# Recognizing a HicA toxin: charge and packing on a small sheet

A surface that mixes charged and hydrophobic groups poses two problems at once. Its charges need partners that repay the loss of surrounding water, and its nonpolar patches need side chains of matching shape. The site considered here, on a type II toxin-antitoxin system HicA family toxin from Actinomycetes, is such a surface: strands and loops carrying arginine, lysine and histidine alongside leucine, valine and methionine.

Target sequence: MIKPTKRAELVKALLANGCTRLRDRGDHEVFACPCGKHMGPVPRHREITAGVCRSLIKQLSCLPEGWMPQ

Starting design, an 83-residue minibinder: HLRQRLIRRYLRLIEQYLRQRNPAKAAEIIRILYRFFASDFTEENEDRFVSLFMELLEQMQSQGKEAAAERLQQDMIFFYRNQ

All structures and outcomes here come from computation, and none reflects a measured affinity.

At the start, the binder's helix 3 lies across target R23 and the loop from R25 to D27. Its helix 4 covers target L22, A32 and the stretch from G36 to M39. Each variant is compared with the parent sequence, meaning the best design up to that point. Substitutions are always in the binder.

## The polar side chains of helix 4

Q73R/R81Y is a far poorer predicted binder than the parent sequence. In the parent, Q73 rests on target H38 and M39 and hydrogen-bonds to the M39 backbone, while R81 hydrogen-bonds to target T20. The variant has no reliable bound model. An arginine near target K37 might be repelled, but the two substitutions cannot be judged separately.

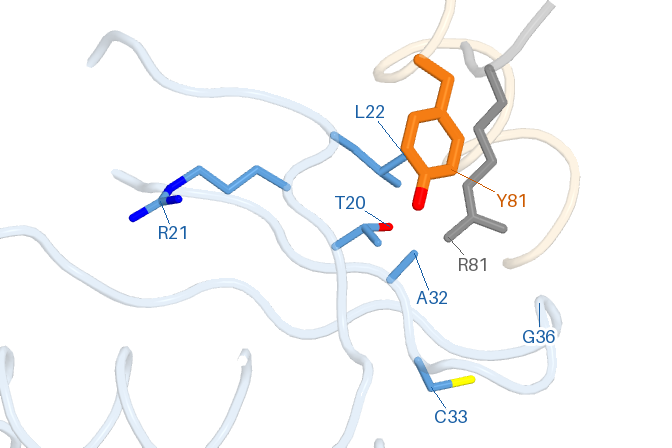
R81Y laid onto the parent's pose near target T20, L22 and A32, with the old side chain gray, the new one orange and target residues blue. These views use one predicted model apiece and draw its polar contacts as dashes; only those that persist from model to model count as bonds in the text.

Q73M/M76L also gives a poorer predicted binder. M73 still lies against target H38 and M39, and L76 touches M39 as M76 does. Methionine, however, lacks glutamine's amide, and the hydrogen bond to the M39 backbone disappears, a plausible cost. The backbone of binder F41 also loses its bond to target R25.

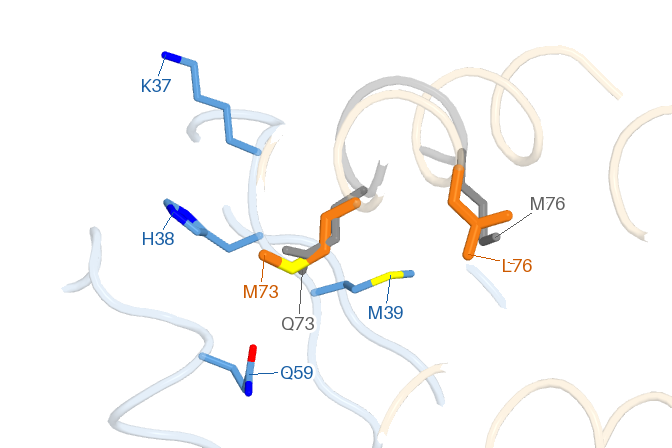
Q73M/M76L beside target K37, H38, M39 and Q59.

## Helix 3 and the target's arginines

With E46D/R81V, the design is a poorer predicted binder. Binder E46 forms salt bridges with target R23 and R25 and also packs along R23. Aspartate, one methylene shorter, keeps the bridges but loses the packing. On helix 4, V81 gives up the hydrogen bond to target T20 and only grazes L22. Reduced reach may matter at either position.

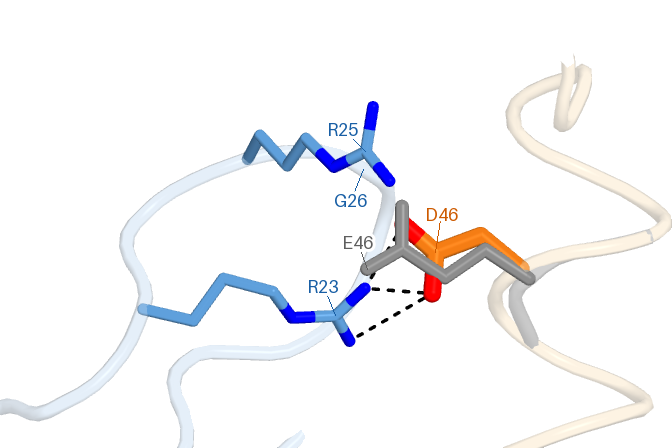
E46D with target R23, R25 and G26, the parent laid onto the variant's pose.

A far poorer predicted binder results from E46M/F53Y, and no dependable pose emerges. Methionine removes the carboxylate that pairs with target R23 and R25, while tyrosine adds a hydroxyl to the ring that lies on target M39. Unpaired arginines and a polar group in a nonpolar contact are both possible causes.

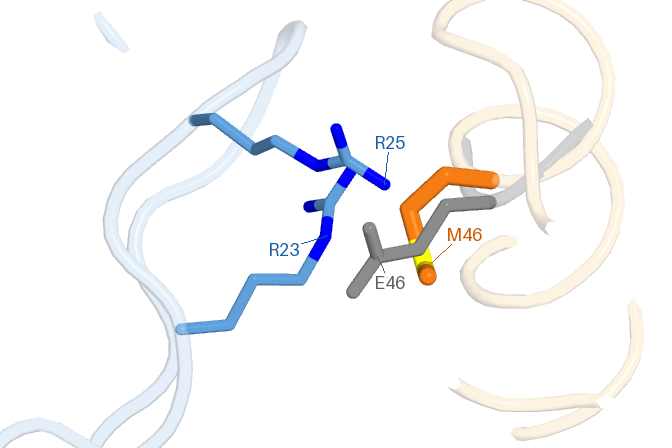
E46M laid onto the parent's pose, with target R23 and R25.

D47Y/R81K makes a far poorer predicted binder. D47 forms a salt bridge with target R23 and hydrogen-bonds to the backbone of target D27, despite that residue's like charge. Tyrosine keeps neither interaction and lies against target P43 and H45 in a shifted pose, with binder E43 losing hold of target G26. K81 touches target L22 but makes no bond to T20. The shift suggests that D47 helps set the position of helix 3.

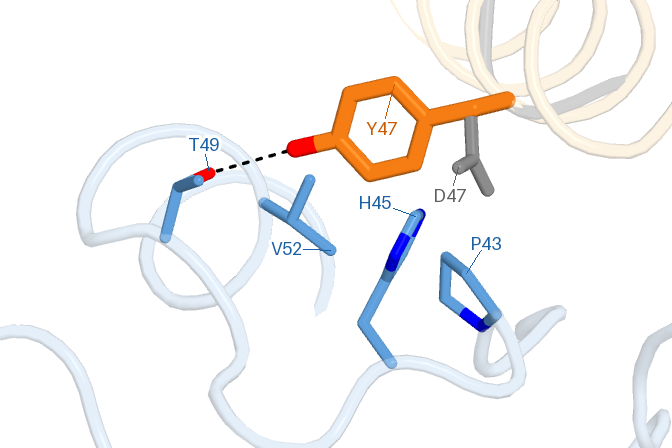
D47Y near target P43, H45, T49 and V52, the parent laid onto the variant's pose.

## Around target K37 and H38

Q61E/E70L is a poorer predicted binder. At the end of helix 3, E61 turns a marginal contact with target Q59 into a salt bridge with target K58. On helix 4, L70 leans on target K37 and H38 but cannot make the hydrogen bond from E70 to H38. The new ion pair apparently fails to compensate.

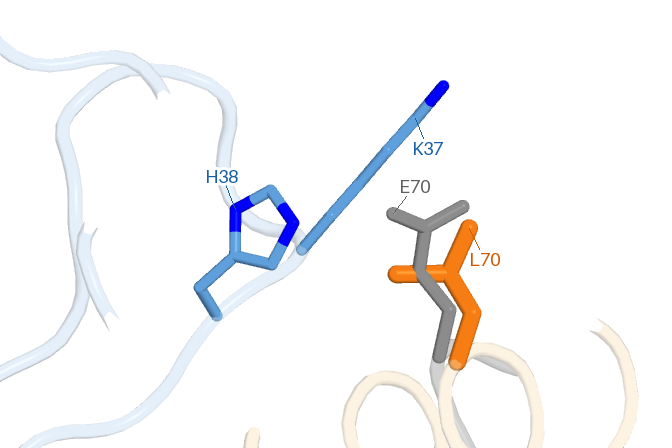
E70L beside target K37 and H38.

The more conservative E70Q/Q74E likewise yields a poorer predicted binder. The charge moves one turn along helix 4, where E74 touches target K37 just as Q74 does, without forming a salt bridge. Q70 also rests on K37 and makes no bond to target H38. The last two variants share the loss of that bond, which suggests it is useful.

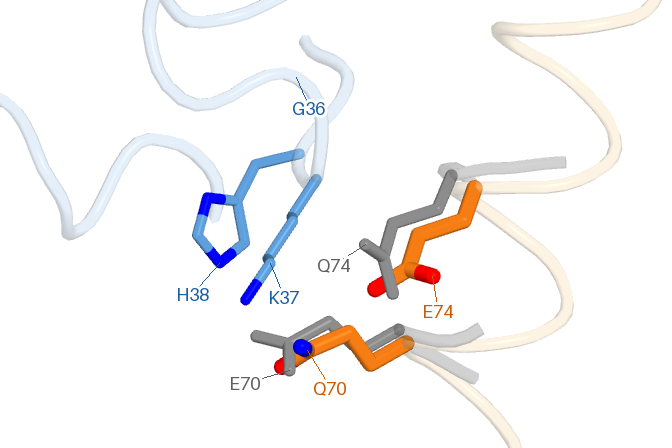
E70Q/Q74E with target G36, K37 and H38.

## The patch between target L22 and M39

For E46D/I77T, the result is a far poorer predicted binder, with no trustworthy pose. Binder I77 fits among target L22, A32 and G36 through M39. Threonine is smaller and brings a hydroxyl into this largely nonpolar contact. E46D shortens the partner of target R23 and R25, but it retains a pose when paired with R81V, so suspicion falls mainly on I77T.

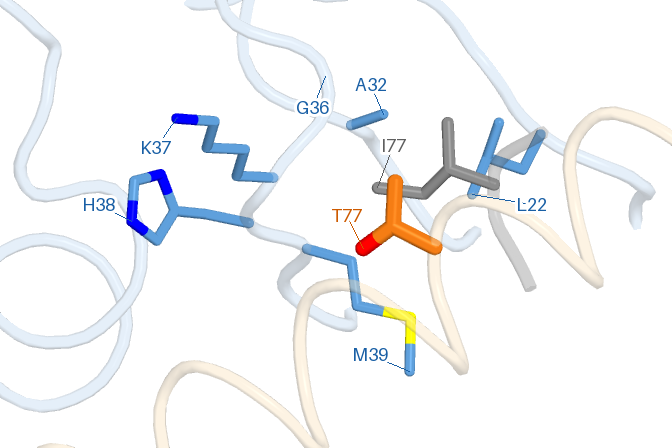
I77T with target L22, A32 and G36 through M39.

Q73V/I77Y is a far poorer predicted binder as well. Y77 touches the same target residues as isoleucine, but V73 keeps only its contact with target H38, losing the bond to the M39 backbone. On helix 3, D47 loses its salt bridge to target R23, and V50 moves from target V30 toward H28 and P41. The bulky ring may disturb how both helices sit.

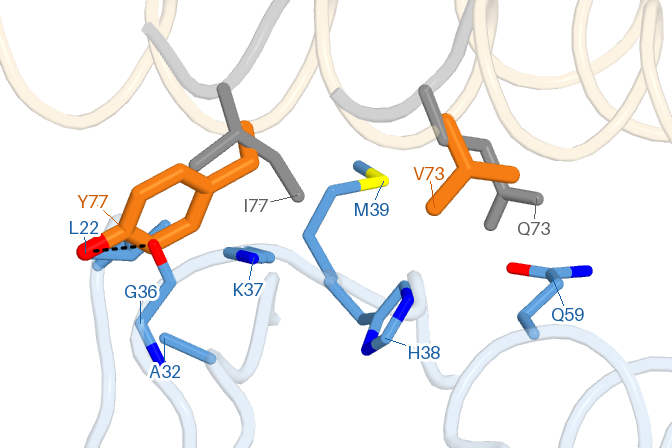
Q73V/I77Y with target L22, A32, H38 and M39, the parent laid onto the variant's pose.

## The R25 loop and the neighbouring strands

E43R/Q61K produces a poorer predicted binder. E43 hydrogen-bonds to the backbone of target G26. Arginine stays against G26 but trades this bond for a salt bridge with target D27, while K61 merely brushes target K58. Both substitutions add positive charge opposite a largely basic surface, which may outweigh the new pairing.

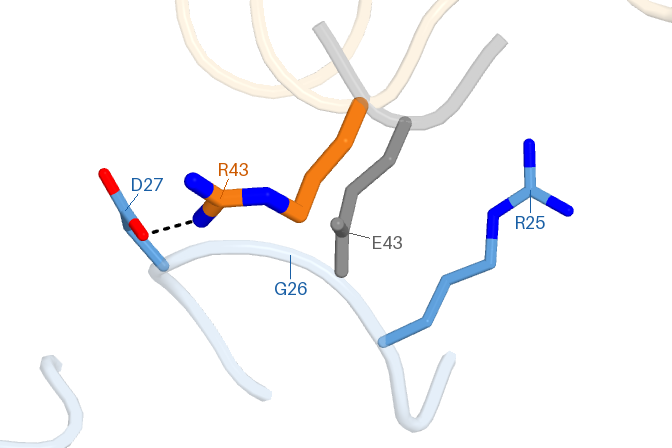
E43R beside target R25, G26 and D27.

E28A/E43D is a better predicted binder and becomes the parent sequence. Position 28, on helix 2, has no lasting contact with the target before or after. D43 gives up the bond to the target G26 backbone, but it packs on R25 and G26, forms a salt bridge with R25 and makes a backbone hydrogen bond to R23. The shorter acid seems to fit this loop more closely, although E28A may contribute indirectly.

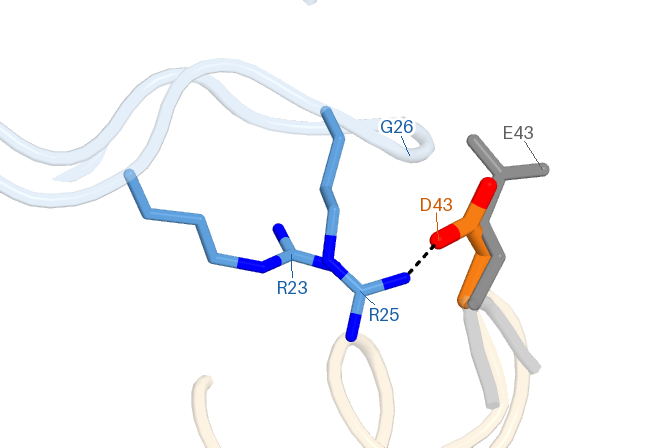
E43D with target R23, R25 and G26.

Adding V50I/F78A gives a better predicted binder, and both substitutions are kept. In the current parent, V50 lies on target V30 and P41. Isoleucine preserves these contacts and, with one more carbon, also reaches target R23. Nearby, binder D47 gains a hydrogen bond to target H28. Position 78 makes no persistent target contact as either residue, so fuller packing at 50 is the likelier explanation, though it is not isolated.

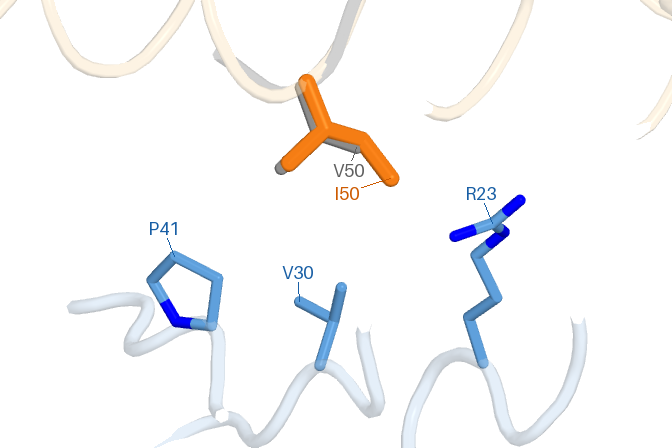
V50I among target R23, V30 and P41.

## Helix 4 and its polar partners

D43N/Q73H is a poorer predicted binder than this updated parent. Neutral N43 remains on target G26 but loses the R25 salt bridge and the backbone bond to R23. H73 preserves the bond to the target M39 backbone and reaches Q59, yet binder I77 slips off target A32 and G36, and R81 releases T20. The cost could lie in either helix.

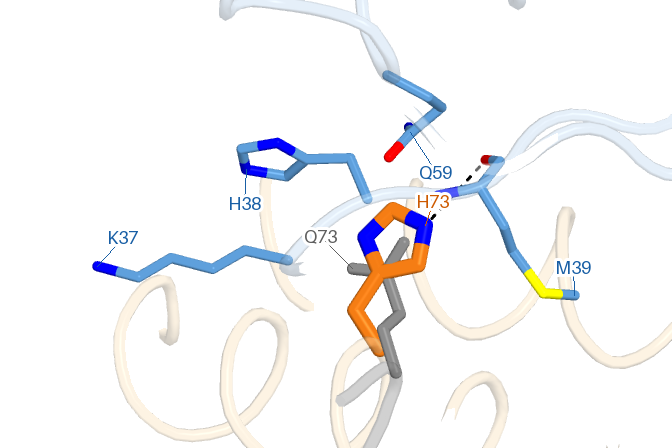
Q73H with target K37, H38, M39 and Q59.

Q61S/I77Y proves a far poorer predicted binder. Q61, which in this parent hydrogen-bonds to target Q59, becomes a serine that scarcely meets target K58. Y77 keeps target L22, A32 and G36 but loses K37, H38 and M39. Binder D43, I50 and R81 also lose contacts. Both tyrosine variants fare badly with different partners, suggesting that the ring is too large for this site.

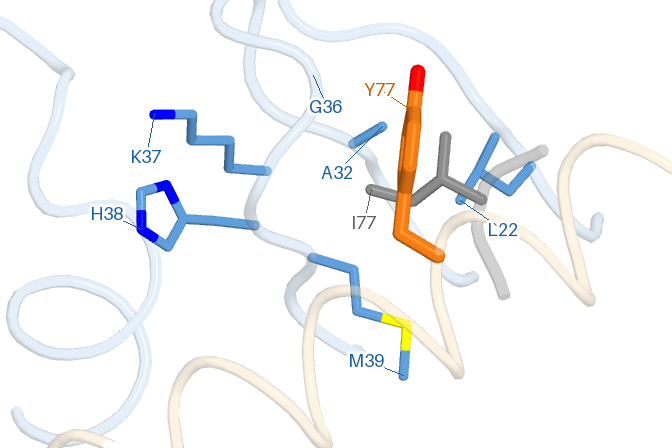
I77Y with target L22, A32 and G36 through M39.

E70K/R81L leaves the design a poorer predicted binder. Lysine reverses the charge at 70 and makes no stable contact, forfeiting the bond to target H38. L81 lies on target L22, as R81 does in this parent, but cannot bond to T20. Hydrophobic contact alone seems not to replace these polar links.

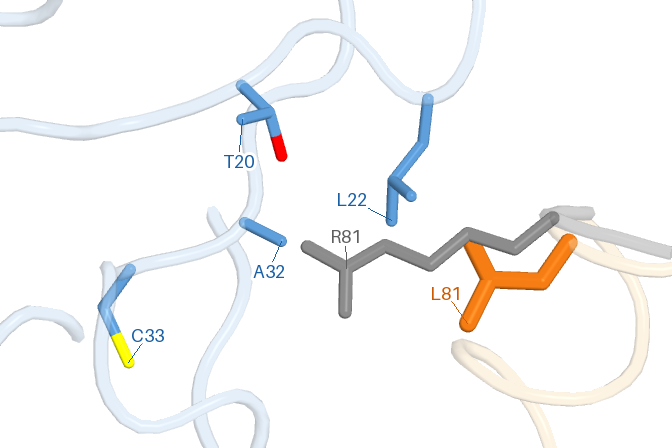
R81L near target T20, L22, A32 and C33.

## Further positions along helix 3

The pair E44A/S51V is a better predicted binder and is carried forward. Position 44 has no consistent target contact in either form, and V51 only skims target H28, as serine does. The contacts do not explain the gain. Alanine's preference for helices could play a part.

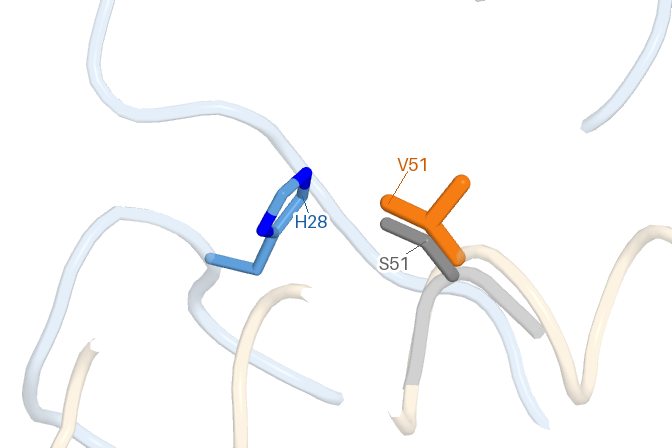
S51V beside target H28.

L52G/E55R is neither a clearly better nor a clearly poorer predicted binder, so the parent sequence stays. Neither position holds a contact with the target, before or after. That may be why a charge reversal and a glycine, which usually weakens a helix, make so little difference.

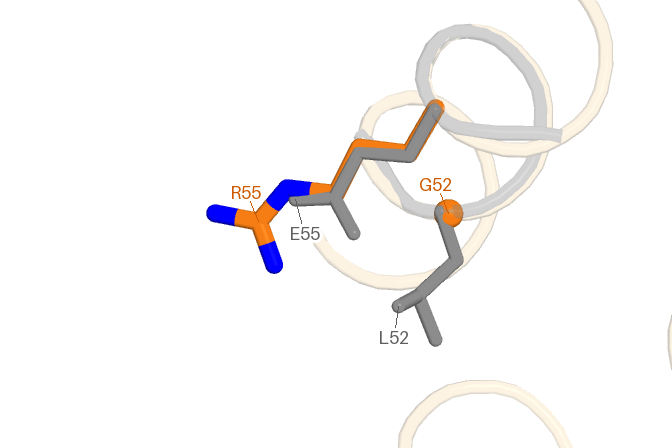
L52G/E55R, with no target residue near enough to be drawn.

## The interface as a whole

The best design carries E28A/E43D/E44A/V50I/S51V/F78A. It is a far better predicted binder than the start, and its interface is modelled with confidence.

Final sequence: HLRQRLIRRYLRLIEQYLRQRNPAKAAAIIRILYRFFASDFTDANEDRFIVLFMELLEQMQSQGKEAAAERLQQDMIAFYRNQ

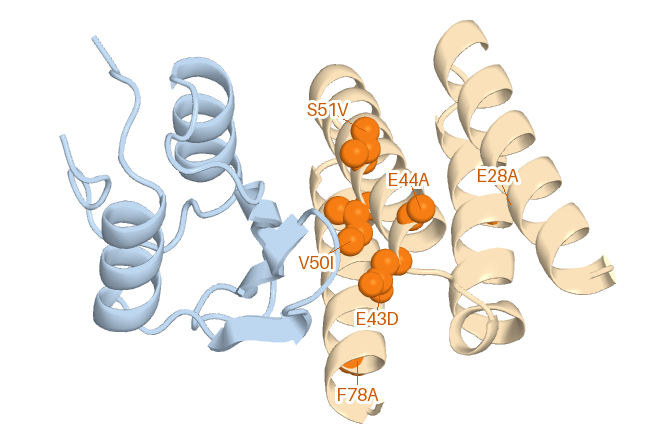
The final complex, with the target pale blue, the binder pale orange and side chains that differ from the start as orange spheres.

Because substitutions come in pairs, preferences at single positions remain inferences. On helix 3, the predictions favor acids facing the target's arginines and their loop: glutamate at 46 for R23 and R25, aspartate at 47 for R23 and H28, and aspartate at 43. The final model keeps the backbone bond from D43 to target R23, though not its salt bridge to R25.

In the nonpolar center, they favor isoleucine at 50, against target R23, V30 and P41, and at 77, between target L22 and M39. Binder F53, M54, M76 and Y80 complete the packing. Around it, they favor hydrogen-bonding side chains: Q61 to target Q59, E70 to H38, Q73 to the M39 backbone and R81 to T20.

The changes to avoid, on these predictions, are tyrosine or threonine at 77, loss of the helix 3 acids, new positive charge facing the target's basic residues, and hydrophobic replacements for the hydrogen bonds of helix 4.